Target, a PH domain-containing protein from Micromonospora: MASTALTADHLHIRFTAGERMWIRREHLTVPLTAVRDATAVTEPLRLARGARSGLAVSGFVKIGTWGVLGGPRQLVSARAGQPGLHLTVDRAVTGYDEILLSDPTAPTVADAIRHATRSRP

Starting antibody Fv: VH: EVQLQQPGPVLVKPGASVRMSCKASGYTFTEYPMNWVKQSHGKSLEWIGIILPDDGLTKYNQKFKGKATLTVDTSSSTAYMELNSLTSEDSAVYYCTRMVFLINPEDLTSYWGQGTSVTVSS VL: DVVLTQTPLSLPVNIGDQASISCKSTKSLLDIDGNTYLDWYLQKPGQSPQLLIYLVSNRASGVPDRFSGSGSGTDFTLKISRVEAEDLGVYYCFQHGDNFTFGSGTKLEIK

Predicted complex (target, then binder):
């Protein structure tokens, strides 16, 4: 699964070897100024929508980009049976409208991001 | 190019277990899920389960839960399936396969092993 | 569980004929993401299965344009516009939405 590291002003997302082919990047650095919302969700797999470029095994795993022909452009690394992080982000800065990541610690990470974004000017 | 190598035929006794391999070459093993498929003589194909080599995550057909166990060894690019408590109904050809689950012009085909024939005989 | 029923089970043809194979699902194969997860495979005599069509209508790499797939929801069709000797074998539809399943198979054979 992808890993996250939160600093004072950035969220760093690093993808595994198995994810990089489908996502077409090794990492994504998201300035917290570009995060509009961060929530924990119980089934991130179900939030992927639209045309895709990536791996999809419905009900099991989705890795890649959704919304490539219209609608919100989503970066997705989601697996069944785990909670996840749902970010709404600035497309001009990140290249995506949303980020969906399976993460067993998603409630803690989402809360930390929301606290960090609320304390910014 | 992409190859999935499976062992030749095996003969086993009822009640025994068998573990068969699927050695992958020609691609990065951790990038793709691996599927296993059963084909009984004169019958249709049955999906057994899928494993993600990257983290070992599995999903099984309900019929094969408790019967089949899927694992991987990423250092040797090898997937494994173990079948336990064998009966004559388990006699079949077993395929490993890298199926295509995406729209990507570069990966628009599937790769299959040649199959391992398992015969359960007393 | 999703069941895929193929008709016919056996389809005798002459070389050059058009062939049509039906696959019917007990459950809609349209996923919540808007994609329909229905593929077609061919198993030629003595060979492993090979992918022909993915996501209803997209031809796999190296598959001739005489093969076409169509359908939606629960009803799907594979067509071969002009059968060639290399097309003979057993055709399977395959769904991978939930608890992946193969269809019963359709044997394409010479009259």
């Amino acid at each position: 699964m992808a890993s996250t590291a939160l600093t004072a002003d950035h969220l760093h997302i690093r993808f595994t070897a198995g994810e990089r082919m489908w996502i077409r990047r090794e990492h994504l650095t998201v300035p917290l100024t570009a995060v509009r919302d961060a929530t924990a969700v119980t089934e991130p797999l179900r939030l992927a929508r639209g045309a895709r470029s990536g791996l999809a095994v419905s009900g099991f795993v989705k890795i890649g980009t959704w919304g490539v022909l219209g609608g919100p452009r989503q970066l997705v690394s989601a697996r069944a049976g785990q909670p996840g992080l749902h970010l709404t982000v600035d497309r001009a800065v990140t290249g995506y409208d949303e980020i969906l990541l399976s993460d067993p610690t998603a409630p803690t990470v989402a809360d930390a991001i929301r606290h960090a974004t609320r304390s910014r000017p | 190019e992409v190859q999935l190598q499976q062992p030749g035929p095996v003969l086993v006794k009822p009640g025994a277990s068998v573990r068969m391999s699927c050695k992958a070459s020609g691609y990065t093993f951790t990038e793709y899920p691996m599927n296993w498929v059963k084909q009984s003589h004169g019958k249709s194909l049955e999906w057994i389960g899928i494993i993600l080599p990257d983290d070992g995550l599995t999903k099984y057909n309900q019929k094969f839960k408790g019967k089949a166990t899927l694992t991987v060894d990423t250092s040797s690019s090898t997937a494994y399936m173990e079948l336990n408590s064998l009966t004559s109904e388990d006699s079949a050809v077993y395929y490993c396969t890298r199926m295509v689950f995406l729209i990507n012009p570069e990966d628009l085909t599937s790769y299959w092993g040649q199959g391992t024939s398992v015969t359960v005989s007393s | 569980d999703v069941v895929l029923t193929q008709t016919p089970l056996s389809l005798p043809v002459n070389i050059g004929d058009q062939a049509s194979i039906s696959c019917k699902s007990t459950k809609s194969l349209l996923d919540i993401d808007g994609n329909t997860y229905l593929d077609w495979y061919l198993q030629k005599p003595g060979q492993s299965p090979q992918l022909l069509i993915y996501l209803v209508s997209n031809r796999a790499s190296g598959v001739p344009d005489r093969f076409s797939g169509s359908g939606s929801g629960t009803d799907f069709t594979l067509k071969i516009s002009r059968v060639e000797a290399e097309d003979l074998g057993v055709y399977y539809c395959f769904q991978h939405g939930d608890n992946f399943t193969f269809g019963s198979g359709t044997k394409l054979e010479i009259k």

The site comprised a helix bearing Met21 and Trp22, strands and loops running from Arg49 to Val61, and nearby Thr16 and Arg79. Binder residues carry H: or L: for the heavy or light chain, and unprefixed residues belong to the target. Numbering is sequential along each chain. All structures and binding outcomes here were computed rather than measured.

## Variant 1

L:Leu55Pro, in CDR-L2, was predicted to be beneficial. The leucine had only grazed Arg52, and proline made no persistent contact, so the contacts did not explain the gain. This variant became the parent.

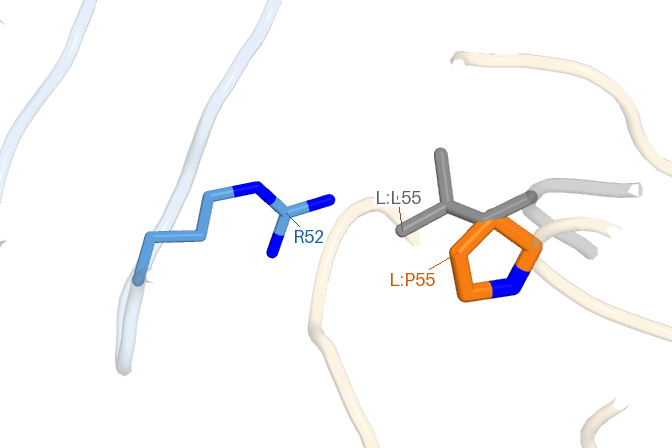
L:Leu55Pro beside Arg52, with the old side chain gray, the new one orange and target residues blue, as in all close-ups. Here and below, any dashes link polar atoms that lie close in one sampled model; the text goes by what most predictions agree on, which may be fewer bonds.

## Variant 2

H:Asp55Asn with L:Phe100Lys ranked lower than the parent. In CDR-H2, the neutral amide gave up the salt bridge to Arg79, and H:Leu57 also lost its packing on that arginine. In CDR-L3, lysine did not replace the phenylalanine's hydrophobic contact with Val57. Either mutation could have been responsible.

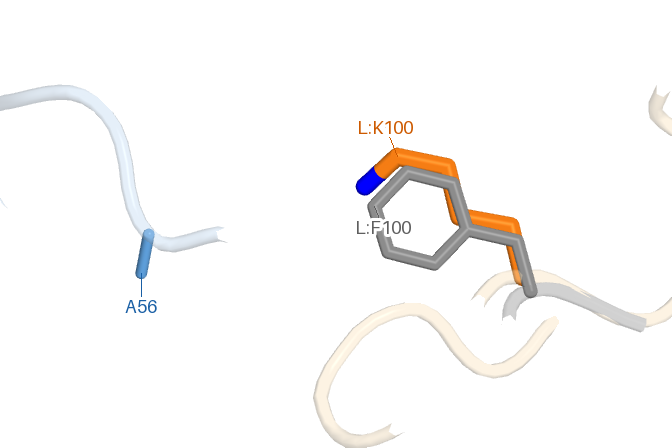
L:Phe100Lys near Ala56, with the old binder superimposed on the new pose.

## Variant 3

L:Asp33Tyr, in CDR-L1, was far inferior by the score. The aspartate had formed a salt bridge with Lys62, a hydrogen bond to Trp66 and a backbone-to-backbone hydrogen bond with Gly50. The variant could not be placed reliably on the target, so its contacts were unknown. A large, uncharged ring probably suited this polar spot poorly.

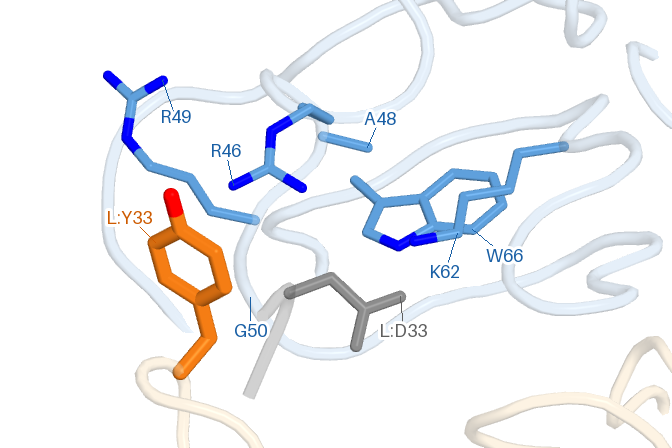
L:Asp33Tyr near Gly50, Lys62 and Trp66, with the variant overlaid on the parent's pose.

## Variant 4

H:Leu102Ala, in CDR-H3, ranked far higher. Leucine had lain against Trp22, Gly54 and Leu55, whereas alanine retained only Trp22. Elsewhere, H:Asp54 came close to the like-charged Glu19. Neither change explained the gain directly, though a smaller side chain may have relieved crowding between the target's helix and strand. The mutation was carried forward.

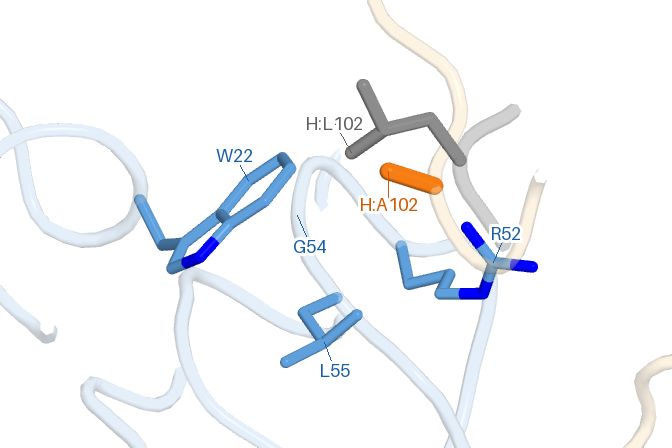
H:Leu102Ala among Trp22, Gly54 and Leu55.

## Variant 5

Together, H:Tyr32Thr and H:Ile51Leu were predicted to be deleterious. The CDR-H1 tyrosine had covered both Met21 and Trp22, but the shorter threonine reached only Trp22. H:51, in CDR-H2, merely brushed Phe60 with either side chain. Losing Met21 was the likelier cause, although the pairing left this unproven.

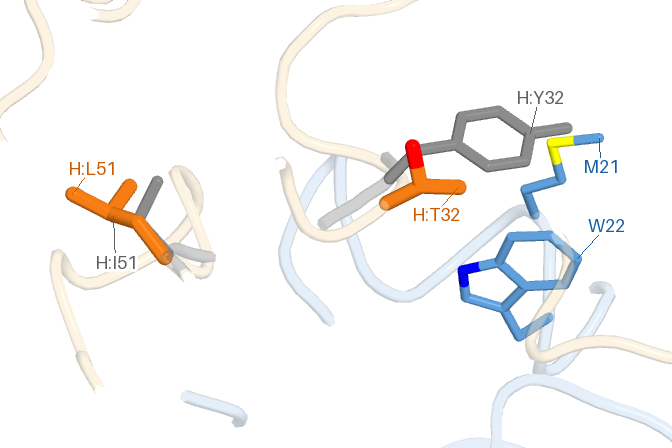
H:Tyr32Thr and H:Ile51Leu, shown with Met21 and Trp22.

## Variant 6

H:Tyr32Asp ranked far below the parent. Like threonine, aspartate kept Trp22 and lost Met21, and it also set a charge against a nonpolar surface. Both results suggested that this patch favored a side chain broad enough to span the two residues.

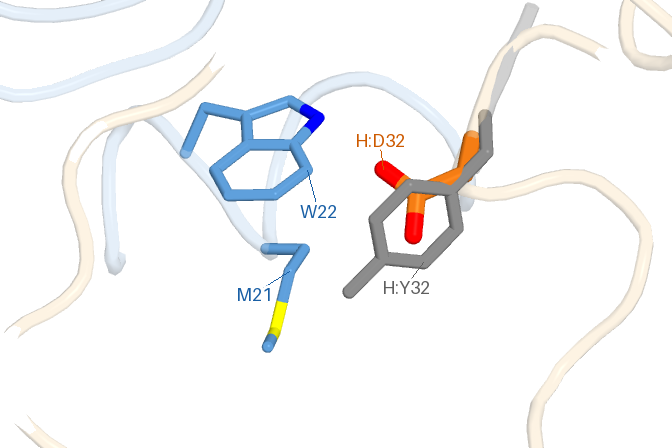
H:Tyr32Asp beside Met21 and Trp22.

## Variant 7

For H:Leu52Thr, the prediction was strongly deleterious. This CDR-H2 leucine had nestled against Phe60 and Val61, and threonine held only Phe60. The shorter, more polar side chain probably left the hydrophobic patch incompletely covered.

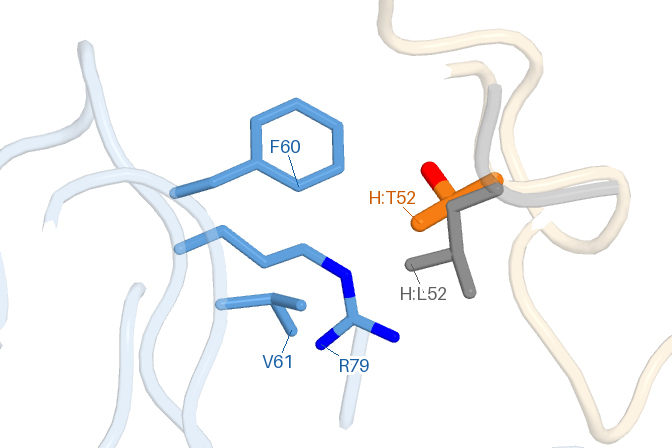
H:Leu52Thr with Phe60, Val61 and Arg79.

## Variant 8

H:Thr58Val was predicted to be neutral. Both of these similarly shaped side chains made only glancing contact with Phe60, so exchanging a hydroxyl for a methyl at this edge of CDR-H2 apparently mattered little. The parent was retained.

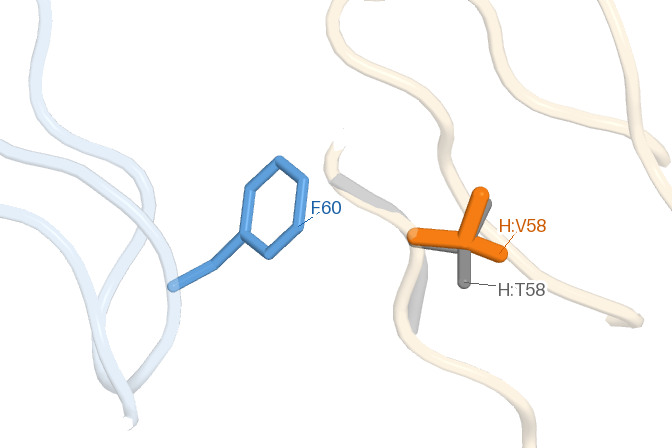
H:Thr58Val near Phe60.

## Variant 9

The combination of H:Lys59Tyr and L:Asp33Leu ranked much lower. In the parent, the CDR-H2 lysine rested on Phe60, and the aspartate bonded to Gly50, Lys62 and Trp66. No trustworthy pose emerged for the variant. The echo of variant 3 pointed toward the loss of the aspartate, but a cost from the tyrosine could not be excluded.

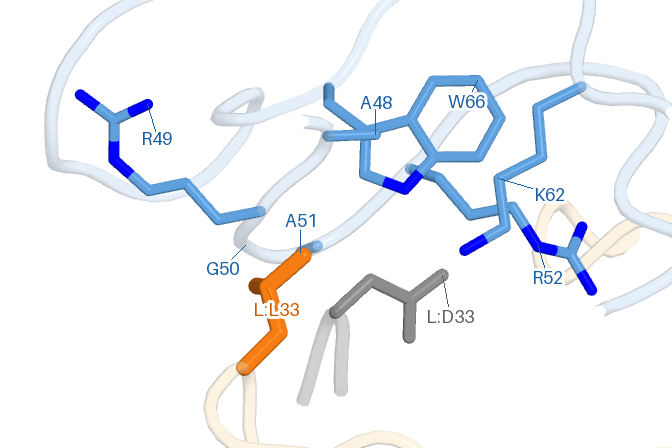
L:Asp33Leu near Gly50, Lys62 and Trp66, with the variant placed on the parent's pose.

## Variant 10

H:Leu108Gln with L:Tyr37Ala was superior by the score. H:108, in CDR-H3, had no lasting target contact before or after. In CDR-L1, alanine gave up the tyrosine's packing on Ala56 and Ser58. L:Asp31 also lost its bonds to Ser58 and Lys62, and L:Asn35 its hydrogen bond to the Gly50 backbone. These losses did not account for an improvement, and neither mutation could be credited alone. Both passed into the new parent.

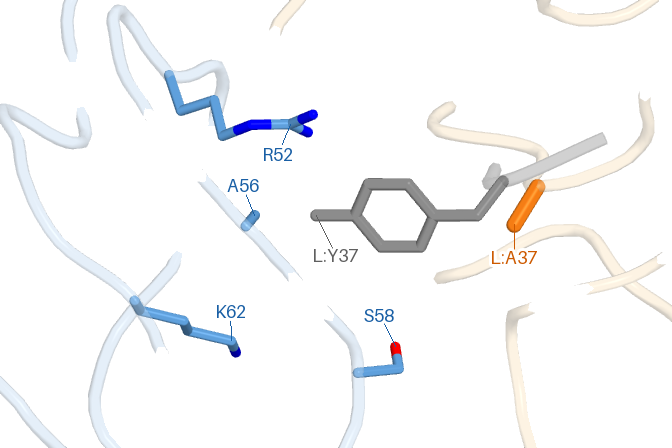
L:Tyr37Ala with Ala56, Ser58 and Lys62.

## Variant 11

H:Glu31Asp with H:Asp54Leu was predicted to be highly deleterious. The shorter CDR-H1 acid kept Met21 and the backbone hydrogen bond to Trp22 but lost Gly18, while H:Tyr32 slipped off Met21. Leucine at H:54, in CDR-H2, removed the like-charge pairing with Glu19 but forfeited the Thr16 hydrogen bond and Arg79 salt bridge. These combined losses apparently outweighed both that relief and a new backbone hydrogen bond between H:Ile103 and Gly54.

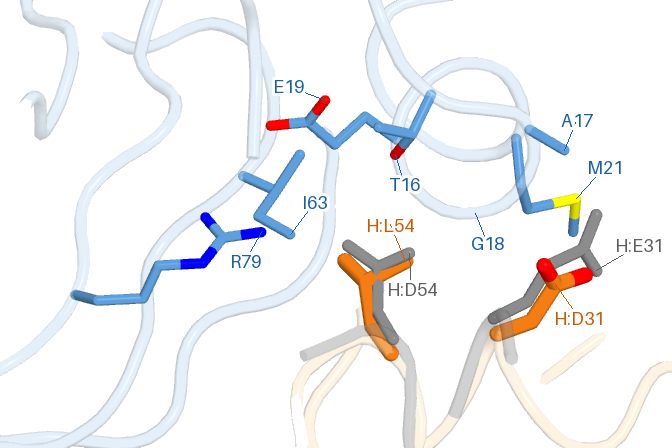
H:Glu31Asp and H:Asp54Leu with Thr16, Gly18, Glu19, Met21 and Arg79.

## Variant 12

H:Thr58Val, now on the newer parent, again ranked about level. The position still only skimmed Phe60. Added packing of H:Ala102 on Leu55 brought no clear benefit, and the mutation was not kept.

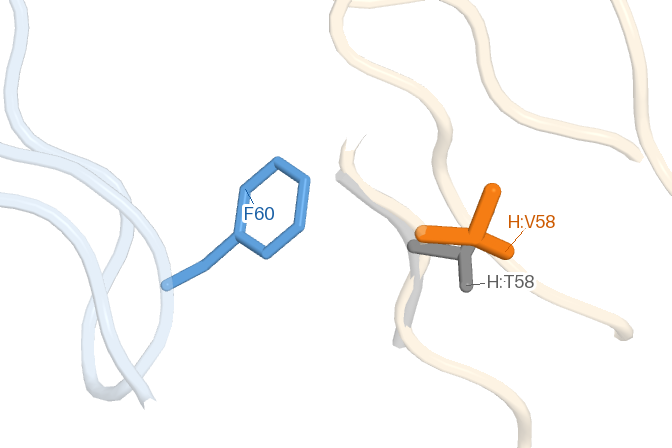
H:Thr58Val beside Phe60.

## Variant 13

By the score, H:Asp55Phe was far inferior. The ring packed on Met1 and Thr16 in place of the salt bridge to Arg79. H:Glu31 lost Gly18 and H:Tyr32 lost Met21, although CDR-H3 gained contacts with Gly54 and Leu55. Taken with variant 2, this suggested that an acid facing Arg79 was worth more than extra nonpolar surface.

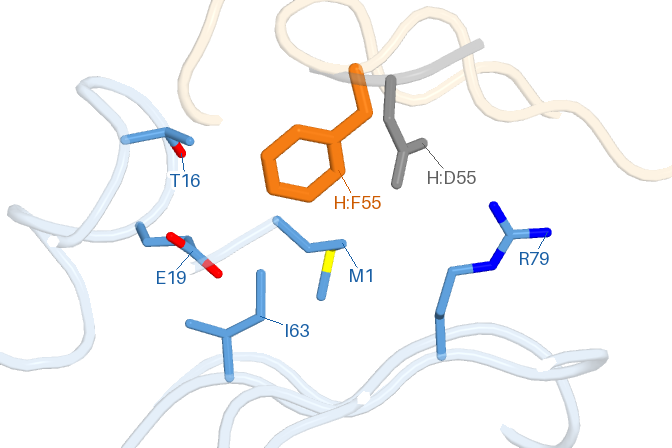
H:Asp55Phe with Met1, Thr16 and Arg79.

## Variant 14

H:Leu57Asn, in CDR-H2, was predicted to be neutral. Asparagine stayed against Phe60 but no longer packed on Arg79. H:Leu52 picked up that contact, and CDR-H3 gained contacts with Gly54 and Leu55, which may have compensated. The parent stood.

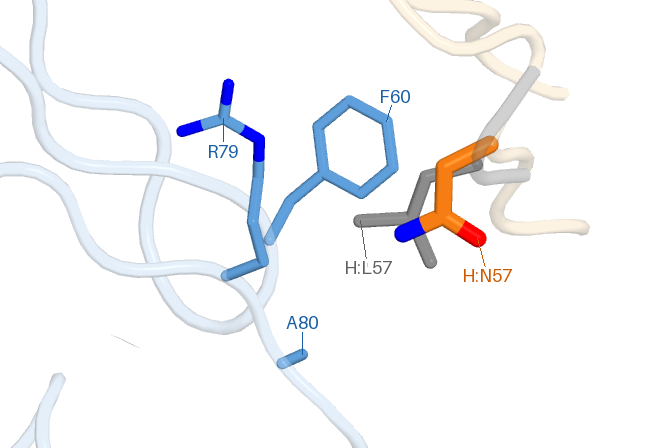
H:Leu57Asn with Phe60 and Arg79.

## Variant 15

L:Asn35Asp left the ranking essentially unchanged. The CDR-L1 asparagine had been marginally in touch with Gly50 and Arg52, and aspartate formed a salt bridge with Arg52. Meanwhile, H:Ile50 lost its packing on Val57. That loss, or the cost of stripping water from the charges, may have offset the new bridge. The mutation was not adopted.

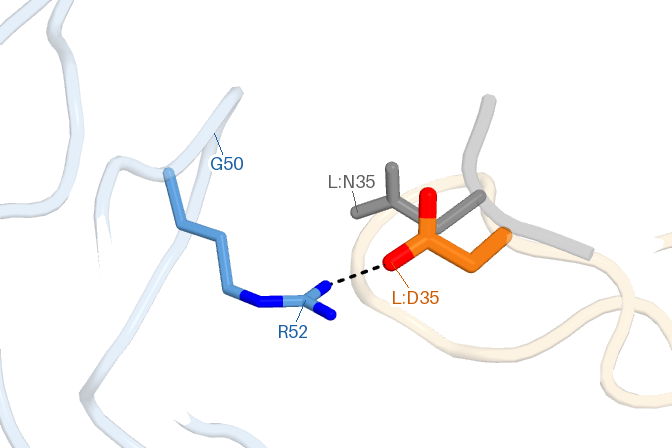
L:Asn35Asp near Gly50 and Arg52.

## Variant 16

With L:Asn99Pro, the predicted effect was neutral. Neither residue at this CDR-L3 position engaged the target consistently. A new hydrogen bond from H:Lys59 to the Gly59 backbone made no evident difference, and the parent remained.

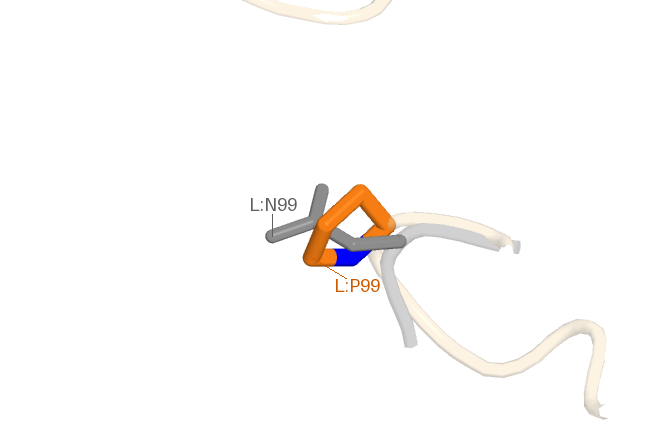
L:Asn99Pro, with no target residue close enough to be drawn.

## Variant 17

L:Ala37Tyr with L:Pro55Leu, which restored the starting light chain, ranked lower. Tyrosine returned to Ser58 and leucine to the fringe of Arg52. L:Asp31 regained its bonds to Ser58 and Lys62, and L:Ile32 packed on Arg46, but H:Glu31 lost Gly18. The result agreed with variants 1 and 10, though it did not separate the two reversions. A more extensive light-chain interface again did not mean a better prediction.

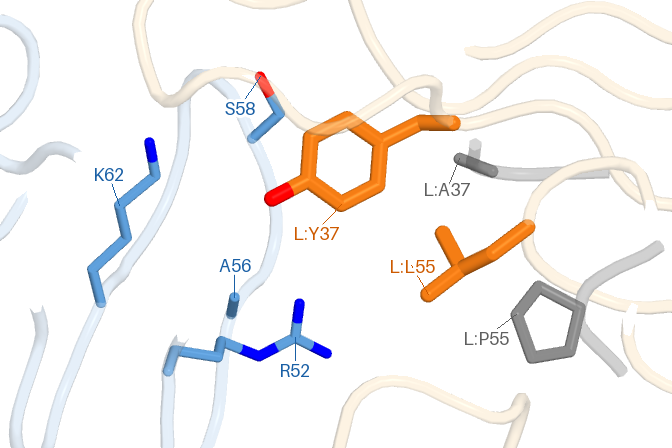
L:Ala37Tyr and L:Pro55Leu with Arg52, Ala56, Ser58 and Lys62.

## The final design

Variant 10 was the best overall, combining H:Leu102Ala, H:Leu108Gln, L:Tyr37Ala and L:Leu55Pro. It ranked far above the start, and its interface was modelled with confidence.

Final sequence: VH: EVQLQQPGPVLVKPGASVRMSCKASGYTFTEYPMNWVKQSHGKSLEWIGIILPDDGLTKYNQKFKGKATLTVDTSSSTAYMELNSLTSEDSAVYYCTRMVFAINPEDQTSYWGQGTSVTVSS VL: DVVLTQTPLSLPVNIGDQASISCKSTKSLLDIDGNTALDWYLQKPGQSPQLLIYPVSNRASGVPDRFSGSGSGTDFTLKISRVEAEDLGVYYCFQHGDNFTFGSGTKLEIK

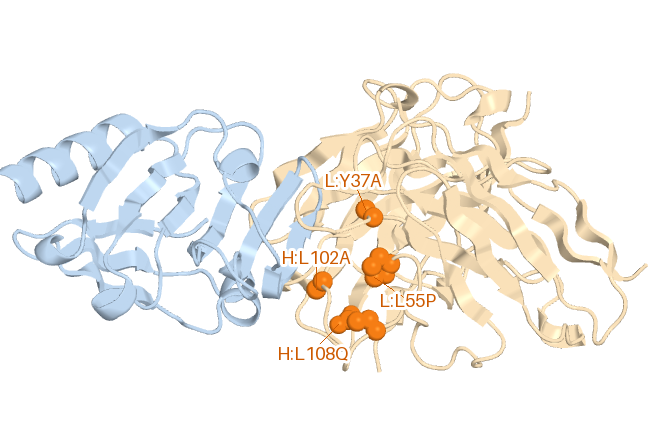
The final complex, with the target pale blue, the binder pale orange and side chains that differ from the start as orange spheres.

## What the target favored

The predictions favored an interface carried mainly by the heavy chain. Against the helix, they preferred the broad ring of H:Tyr32 across Met21 and Trp22, with a small residue at H:102. Around Val57, Phe60 and Val61, they favored nonpolar packing, most clearly from H:Leu52. H:Ile50, H:Phe101 and L:Phe100 also covered this patch, and H:Phe101 made backbone hydrogen bonds with Arg52 and Ala56, but none of these three was tested alone. Arg79 favored acidic partners at H:55 and probably H:54, despite nearby Glu19.

In the light chain, the predictions favored proline at L:55 and accepted alanine at L:37, which arrived together with H:Gln108. Aspartate remained the safest choice at L:33, since both variants replacing it lost a reliable pose, although it was not among the final model's steady contacts. H:57, H:58, L:35 and L:99 tolerated the substitutions tried.

The changes to avoid were shrinking H:Tyr32 or H:Leu52, removing the acids facing Arg79, and putting bulky uncharged residues at L:33. Added contacts were a poor guide on their own, since every predicted improvement came with fewer direct contacts at the mutated positions.